A phenylalanine on a loop of the Helicobacter HP0268 domain-containing protein sits in the middle of the site covered by our starting nanobody. Around it lie the side chains of neighboring strands and a second loop near the target's N-terminus.

The target sequence: MDFKLAKSTSQSAETTITLKEIQESVKDQEKFFYFSNENNHKDLLKIVEQFNKSGRSAYLREAKFGLDEKEYIYELHII

The starting nanobody: QVQLQESGGGLVQAGGSLRLSCAASGHSFIRRIMGWFRQAPGKEREFVGAIFVNIARASYADSVKDRFTISRDNAKNTVYLEMNNLKPEDTAVYYCAAASIGSGNFVNPENIDYWGQGTQVTVSS

Backbone model:
Amino acid sequence: MDFKLAKSTSQSAETTITLKEIQESVKDQEKFFYFSNENNHKDLLKIVEQFNKSGRSAYLREAKFGLDEKEYIYELHII
Amino acid sequence: QVQLQESGGGLVQAGGSLRLSCAASGHSFIRRIMGWFRQAPGKEREFVGAIFVNIARASYADSVKDRFTISRDNAKNTVYLEMNNLKPEDTAVYYCAAASIGSGNFVNPENIDYWGQGTQVTVSS
């Protein structure tokens, strides 16, 4: 399953990351990832659940900063 | 503790340009939502624009969308407001603002965690 990373602009190239790539990037370090609102919220929560199962704290938050309520991004914070 | 210091305000003729700066202190600049509000005499403080600092993604009020640009310089912990084609209606005190993710939508001033002291922008006709 590929997760869409947040973009700087609507014209930016779309990039994706897999759960395996997230896990390999994090290792034992605190990390933050930013995801597009085009991802399914429940699918992003599964990433949180996977880290919790491994004994790690992880949090999913929404960043809203625009007049259009559909314009937000997700923050995944892994401790 | 976050401290915000605005600069760059002044008097400018209609059609002119100004660049405001907001230097931020404290931790985690890269993880903040930062932006600008303005307040004209006798009016409520209103949203101008915001930037999520990490990826430099910006959003703007409709009235300024094609004239103003928000950017940031991570090395200087600074956010900028580039104002072009200024109009007398843009005359206001401009406030830098900062909030954490999760504080609610940045466009609502009640969700702002930290405010700057403000810088006056006056646009003459």

That phenylalanine is the target's Phe65, and all three of the binder's CDR loops touch it. Numbering runs sequentially along each chain, with no antibody scheme. Every structure and change in binding described here is computed, not measured. Each design is built on and compared with the parent sequence, meaning the best one so far.

## Design 1: F52Q, N54G, I55V and F106L

In the binder's CDR2, Phe52 rests against the target's Tyr34, Phe65 and Ile73, Asn54 touches Tyr34, and Ile55 touches Ala6 while its backbone hydrogen-bonds to Ser8. In CDR3, Phe106 meets Phe65 and pairs backbones with Lys64.

Together, these substitutions appear highly detrimental to predicted binding. No reliable pose emerges. Removing aromatic rings from around Phe65 is a plausible cause, but no single change can be blamed.

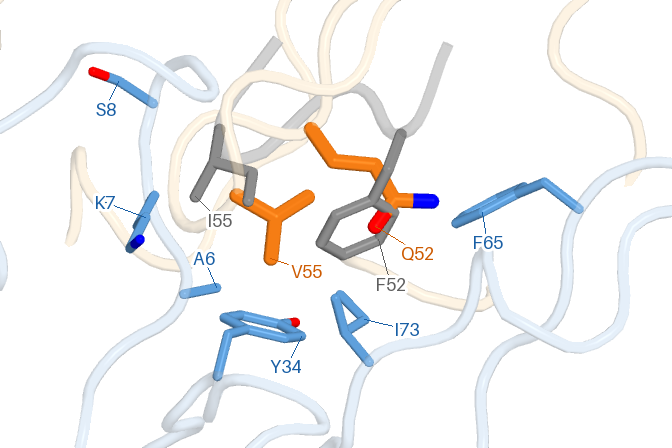
I55V and F52Q near target Ala6, Ser8, Tyr34, Phe65 and Ile73, with old side chains gray, new ones orange and target residues blue. Throughout, dashed lines are the polar contacts of just the one model drawn; the text goes by what most predictions agree on, which may be fewer bonds.

## Design 2: A58K

Ala58 in CDR2 only grazes the target's Phe65. In the model, the A58K form performs on a par with the parent sequence and is not carried forward.

Lysine also just brushes the ring, while binder Ile33 loses its contact with Ala63. There seems to be room for a long side chain here, but little for this one to do.

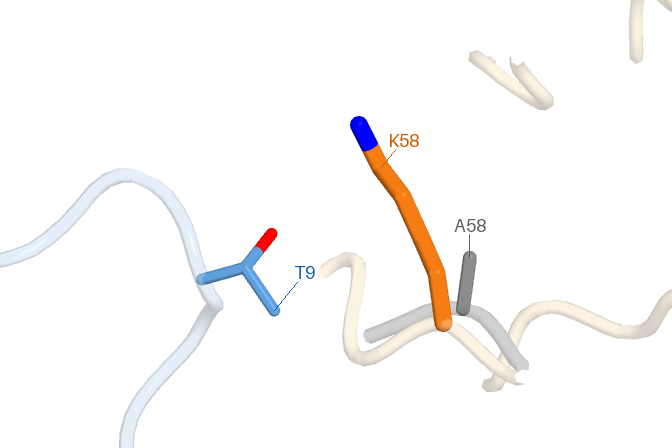
A58K beside target Thr9.

## Design 3: I55Q, I101Q, F106E and V107L

Binder Ile55 sits by the target's Ala6 and Ser8, and Ile101 lies across Arg61, Ala63 and Glu75. Phe106 and Val107 follow the target from Lys64 to Leu67.

This variant is predicted to bind far less strongly, and its position on the target is uncertain. Making several hydrophobic side chains polar at once may strip away too much packing surface.

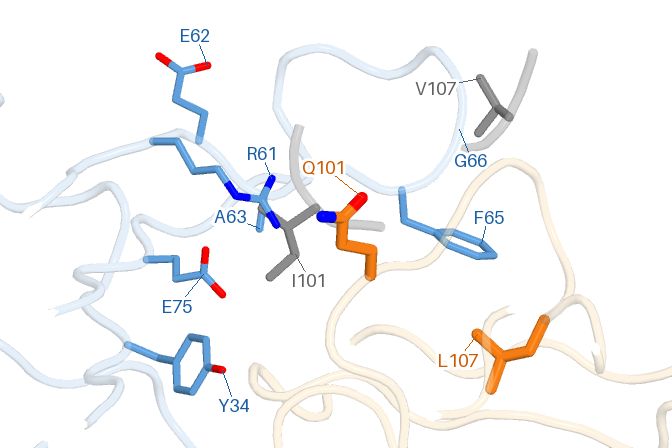
I101Q and V107L with target Arg61, Ala63, Phe65, Gly66 and Glu75.

## Design 4: N54V

Asn54 in CDR2 leans on the target's Tyr34. N54V appears beneficial to predicted binding, and this design becomes the parent sequence.

Valine keeps the Tyr34 contact, and its neighbors settle differently. Binder Phe52 reaches Ala63, while Ile55 and Arg57 both reach Ile73, with Ile55 letting go of Ala6. A compact nonpolar side chain probably suits the tyrosine ring better than an amide, which is costly to pull out of water.

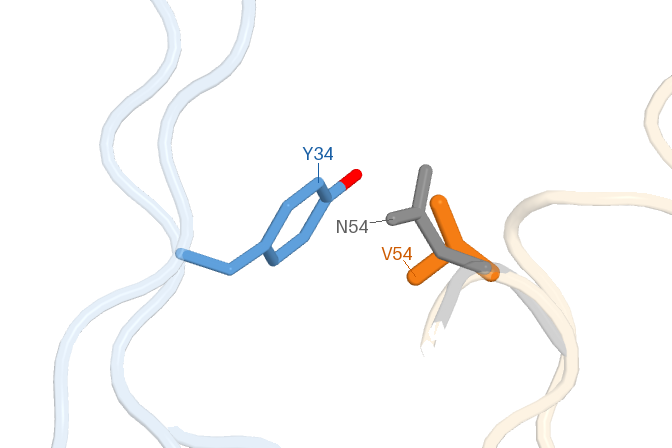
N54V beside target Tyr34.

## Design 5: V107S

Val107 in CDR3 lies against the target's Gly66 and Leu67. The V107S form is predicted to perform worse than the parent sequence, so valine stays.

Serine still touches Leu67 but no longer reaches Gly66. Since glycine has no side chain, covering it means fitting close to the backbone, and valine's branched shape probably does that better.

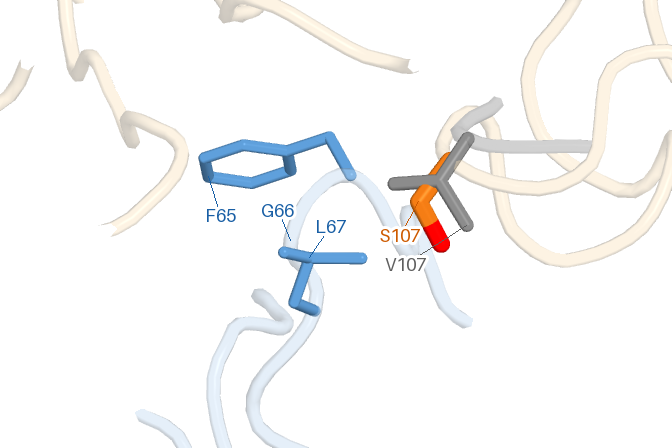
V107S with target Phe65, Gly66 and Leu67.

## Design 6: A50S, R57P, I101R and N105D

Binder Ala50 and Arg57 both touch the target's Phe65, with Arg57 also meeting Ile73 and hydrogen-bonding to the Lys7 backbone. Ile101 contacts Ala63 and Glu75. Asn105 rests on Lys64 and bonds to the backbone of Phe65 and Gly66.

The variant is expected to bind much less strongly, and it yields no trustworthy complex. Proline cannot supply arginine's side-chain hydrogen bond, and the new charges may be hard to bury, but these effects cannot be separated.

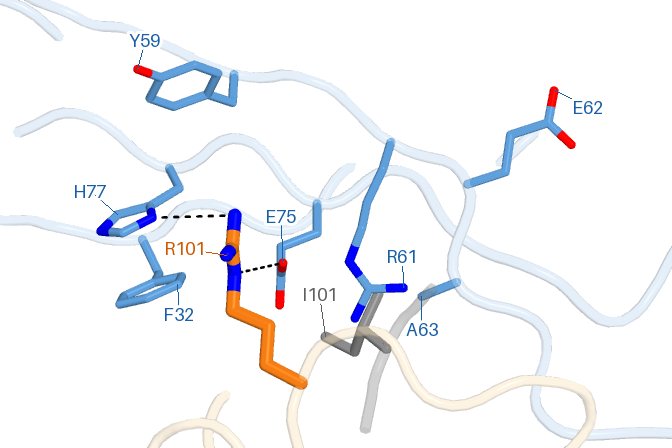
I101R among target Phe32, Arg61, Ala63 and Glu75.

## Design 7: V54L, S59M, F106Y and V107I

Binder Val54 touches the target's Tyr34, and Ser59 touches Phe65 while hydrogen-bonding to Glu71. Phe106 and Val107 cover the stretch from Lys64 to Leu67.

In the prediction, this set appears severely detrimental to binding, with no dependable pose to inspect. Every substitution adds bulk, so changes that look mild individually may together overfill the interface.

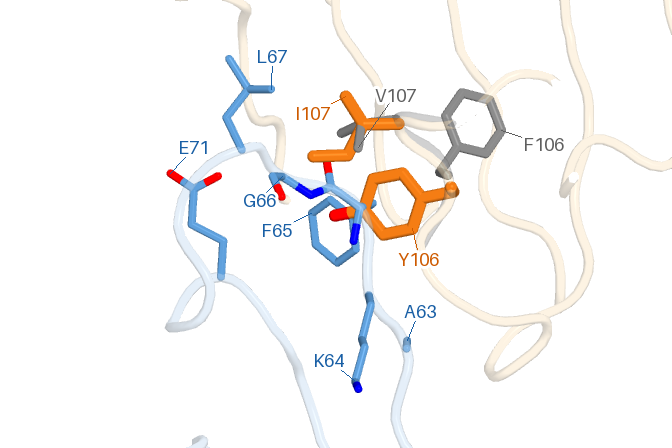
F106Y and V107I, laid onto the earlier design's pose, with target Lys64, Phe65, Gly66 and Leu67.

## Design 8: S59F

Ser59, the CDR2 residue contacting the target's Phe65 and Glu71, now changes alone. The modelled S59F form performs far worse than the parent sequence.

The new ring touches Phe65 and Gly66, but the Glu71 hydrogen bond disappears. Binder Ala50 also comes off Phe65, Ile33 comes off Ala63, and Ile55 loses its backbone bond to Ser8. The ring seems to act as a wedge, making its own contacts at its neighbors' expense.

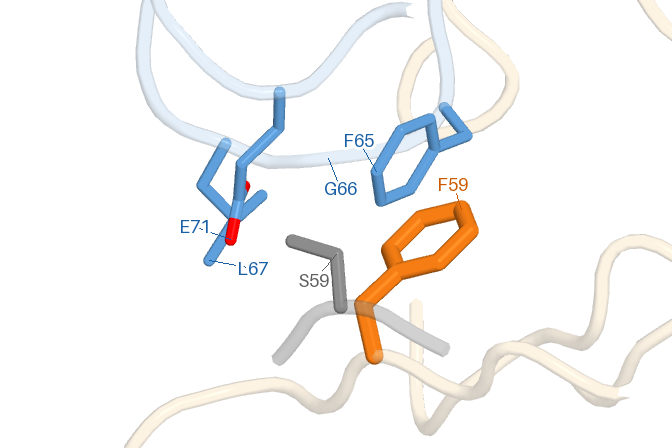
S59F with target Phe65, Gly66, Leu67 and Glu71.

## Design 9: I33Y

Ile33 in CDR1 nestles against the target's Ala63 and Phe65. The I33Y variant is predicted to bind far less strongly.

The nanobody can no longer be placed with confidence. The likely reason is that a space fitted to isoleucine cannot take a long, rigid ring with a polar tip.

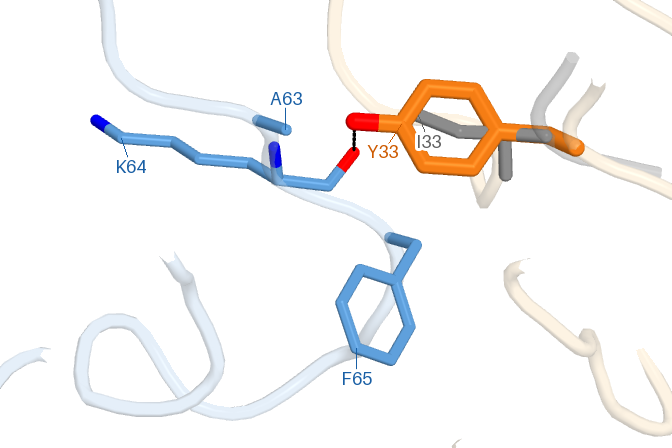
I33Y beside target Ala63, Lys64 and Phe65.

## Design 10: F52I

Phe52 in CDR2 spans the target's Tyr34, Ala63, Phe65 and Ile73. F52I appears beneficial to computed binding and joins N54V in the parent sequence.

Isoleucine keeps only Phe65 and Ile73, while binder Gly102 gains a backbone hydrogen bond with Glu62. Binder Arg31 loses a salt bridge to Glu75 but also escapes the like charge of Arg61, and Arg57 leaves Ile73. A smaller hydrophobic residue may let CDR3 settle against the target's strand, which could outweigh the lost contacts.

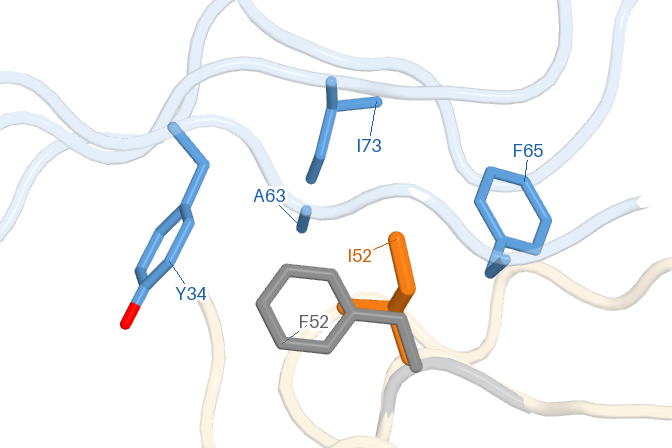
F52I among target Tyr34, Ala63, Phe65 and Ile73.

## Design 11: A58Q, S59G, F106N and V107Y

Binder Ala58 skims the target's Phe65, while Ser59 rests on it and bonds to its backbone. Phe106 pairs backbones with Lys64, and Val107 covers Gly66 and Leu67. Against the target, this form is expected to perform worse than the parent sequence.

Gln58 and the Ala56 backbone gain hydrogen bonds to the target's Thr9, and Gly59 pairs backbones with Phe65. However, Asn106 touches Lys64 without the backbone bond, Tyr107 finds no lasting contact, Asn105 releases Gly66, and Ile33 leaves Phe65. The losses around the Phe65 loop probably outweigh the gains in CDR2.

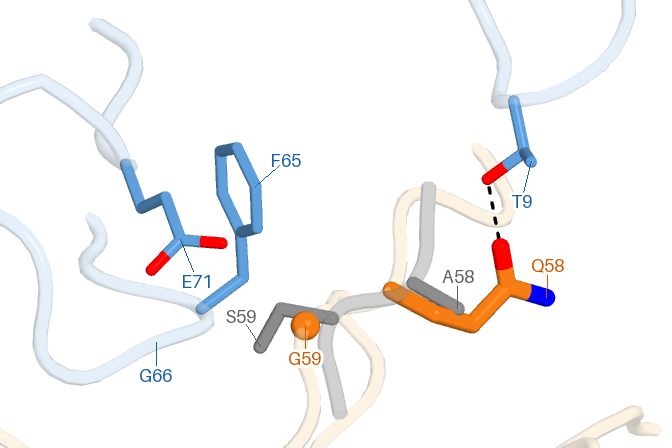
S59G and A58Q with target Thr9, Phe65, Gly66 and Glu71.

## Design 12: N105Y

Asn105 in CDR3 lies on the target's Lys64 and hydrogen-bonds to the Gly66 backbone. By prediction, the N105Y variant probably binds about as strongly, and the parent sequence stays.

Tyrosine keeps the Lys64 contact without the hydrogen bond, and binder Ser59 switches its bond from Phe65 to Glu71. This suggests that the bond to Gly66 adds little.

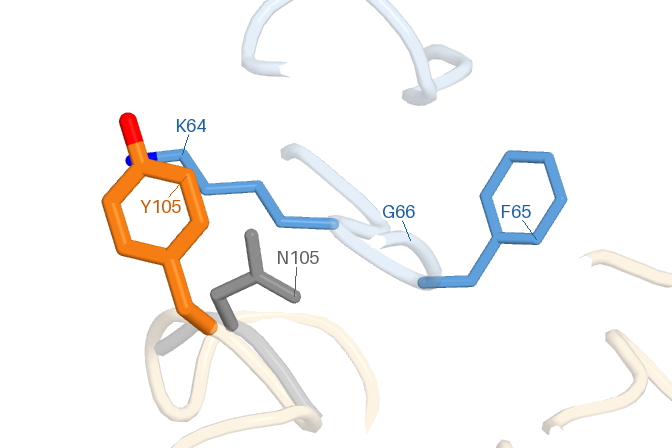
N105Y beside target Lys64, Phe65 and Gly66.

## Design 13: R32Y, A56D, A58T and V107T

Arg32 in CDR1 has no steady partner on the target. Binder Ala56 and Ala58 only skim Ser8 and Phe65, respectively, and Val107 covers Gly66 and Leu67. The combination appears beneficial to predicted binding, and all four substitutions enter the parent sequence.

Asp56 pairs backbones with the target's Thr9, and Thr58 bonds to Thr9 through both backbone and side chain. Thr107, shaped much like valine, keeps Gly66 and Leu67, while Tyr32 makes no stable contact. Binder Ile55 also gains Tyr34. Securing Thr9 while preserving the CDR3 contacts may explain the gain, though no one substitution can take the credit.

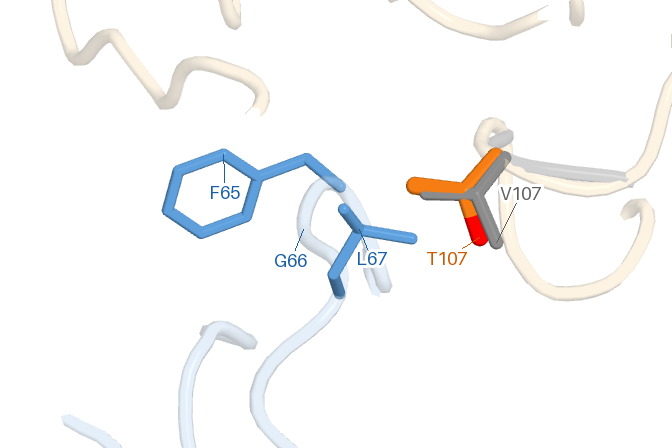
V107T with target Phe65, Gly66 and Leu67.

## Design 14: T58N

Binder Thr58 hydrogen-bonds to the target's Thr9 through its backbone and its hydroxyl. The T58N form is modelled as roughly level with the parent sequence and is not kept.

Asparagine retains the backbone bond and simply rests against Thr9. The side-chain bond therefore looks replaceable.

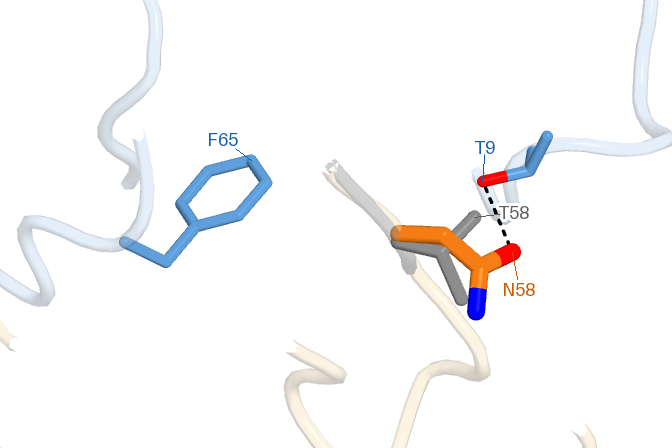
T58N near target Thr9 and Phe65.

## Design 15: A50F, I55M, I101H and T107Q

Binder Ala50 touches the target's Phe65, and Ile55 touches Tyr34 and Ile73. In CDR3, Ile101 meets Ala63 and Glu75, and Thr107 meets Gly66 and Leu67.

This variant is predicted to bind much less strongly, and no convincing arrangement of the complex is found. Swapping a methyl group for a ring next to Phe65 could cause crowding, but the loss of the three beta-branched side chains may matter too.

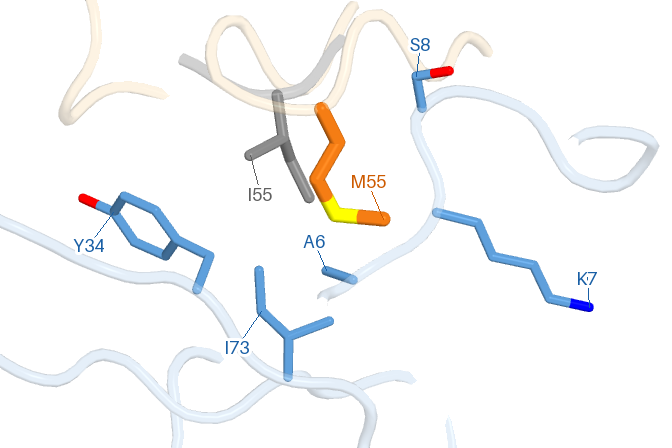
I55M among target Ala6, Lys7, Ser8, Tyr34 and Ile73.

## Design 16: R57G

Arg57 in CDR2 lies along the target's Phe65 and hydrogen-bonds to the Lys7 backbone. R57G appears detrimental to modelled binding, so arginine stays.

Glycine makes only glancing contact with Ser8, Thr9 and Phe65. Arginine probably helps by bridging the two target loops, offering a long stem for packing and a polar tip for bonding. Glycine may also leave CDR2 more flexible.

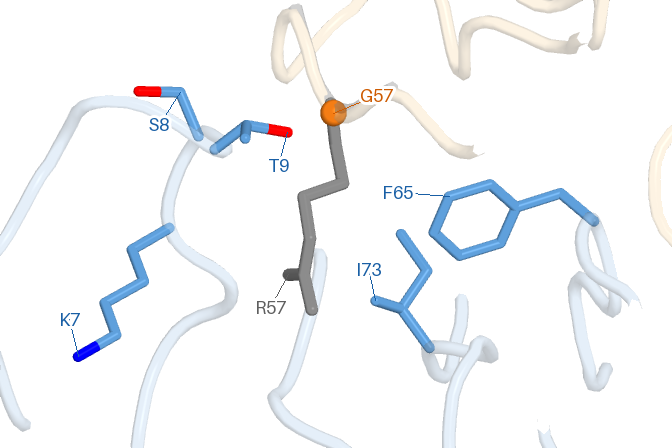
R57G with target Lys7, Ser8, Thr9, Phe65 and Ile73.

## Design 17: N105P

Binder Asn105 still touches the target's Lys64 and bonds to the Gly66 backbone. The N105P variant is expected to bind about as strongly as the parent sequence, which is retained.

Like tyrosine, proline keeps the Lys64 contact and gives up the hydrogen bond. Very different side chains seem able to supply the packing needed here.

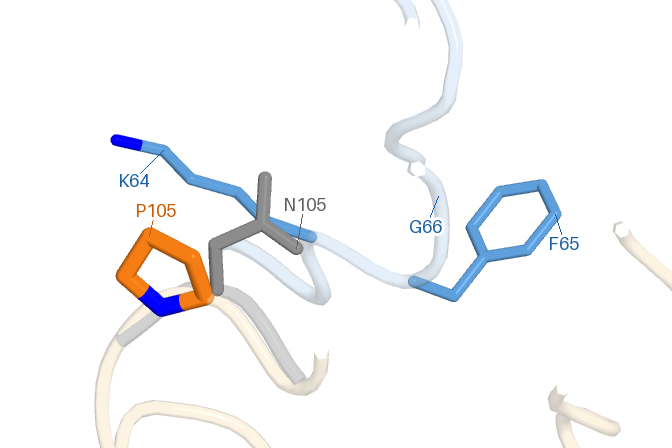
N105P beside target Lys64, Phe65 and Gly66.

## Design 18: S59A

Binder Ser59 touches the target's Phe65 and hydrogen-bonds to Glu71. In the prediction, the S59A form performs on a par with the parent sequence, and serine stays.

Alanine touches both residues without a hydroxyl. Set beside S59F, this suggests that small size matters more here than the hydrogen bond.

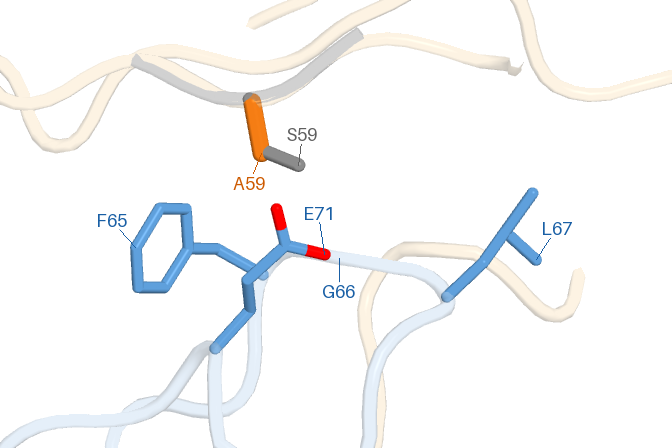
S59A with target Phe65, Gly66, Leu67 and Glu71.

## What this target wants

The best sequence overall is design 13, which carries R32Y, F52I, N54V, A56D, A58T and V107T. It is predicted to bind far better than the starting nanobody, and its interface is modelled with confidence.

The final nanobody: QVQLQESGGGLVQAGGSLRLSCAASGHSFIRYIMGWFRQAPGKEREFVGAIIVVIDRTSYADSVKDRFTISRDNAKNTVYLEMNNLKPEDTAVYYCAAASIGSGNFTNPENIDYWGQGTQVTVSS

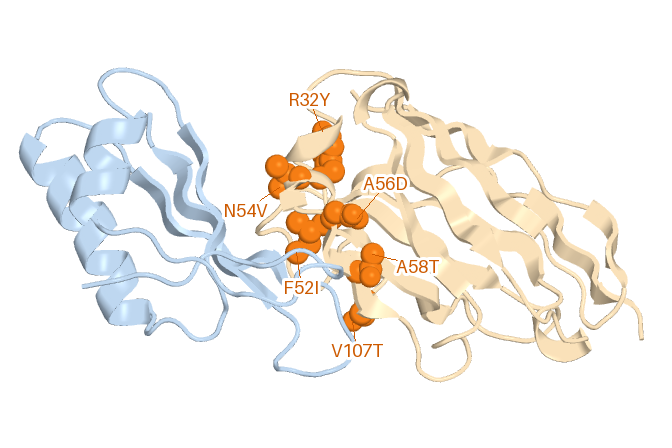
The whole final complex, with the target pale blue, the binder pale orange and side chains that differ from the start as orange spheres.

The predictions favor a snug, mostly nonpolar collar around the target's Phe65, formed by binder Ile33, Ala50, Ile52, Arg57 and Ser59. Isoleucine is preferred to phenylalanine at 52, position 59 does best small, and arginine at 57 provides a link to the Lys7 backbone. Next door, Val54 and Ile55 offer branched hydrocarbon to the target's Tyr34 and Ile73 patch, with valine preferred to asparagine at 54.

Around that core, the favored design uses backbone hydrogen bonds: binder positions 56 and 58 with the target's Thr9, Gly102 with Glu62, and Phe106 with Lys64. Binder Ile101 covers Ala63 and Glu75, though it is never tested alone. Position 107 suits a compact branched residue, valine or threonine, over Gly66 and Leu67, while 58 and 105 tolerate varied side chains.

The predictions argue most strongly against aromatic bulk at binder positions 33 and 59, and also against trimming 57 to glycine or 107 to serine. Enlarging several packing residues at once, or making several polar, fares very poorly too. On this surface, they favor a close fit over extra size.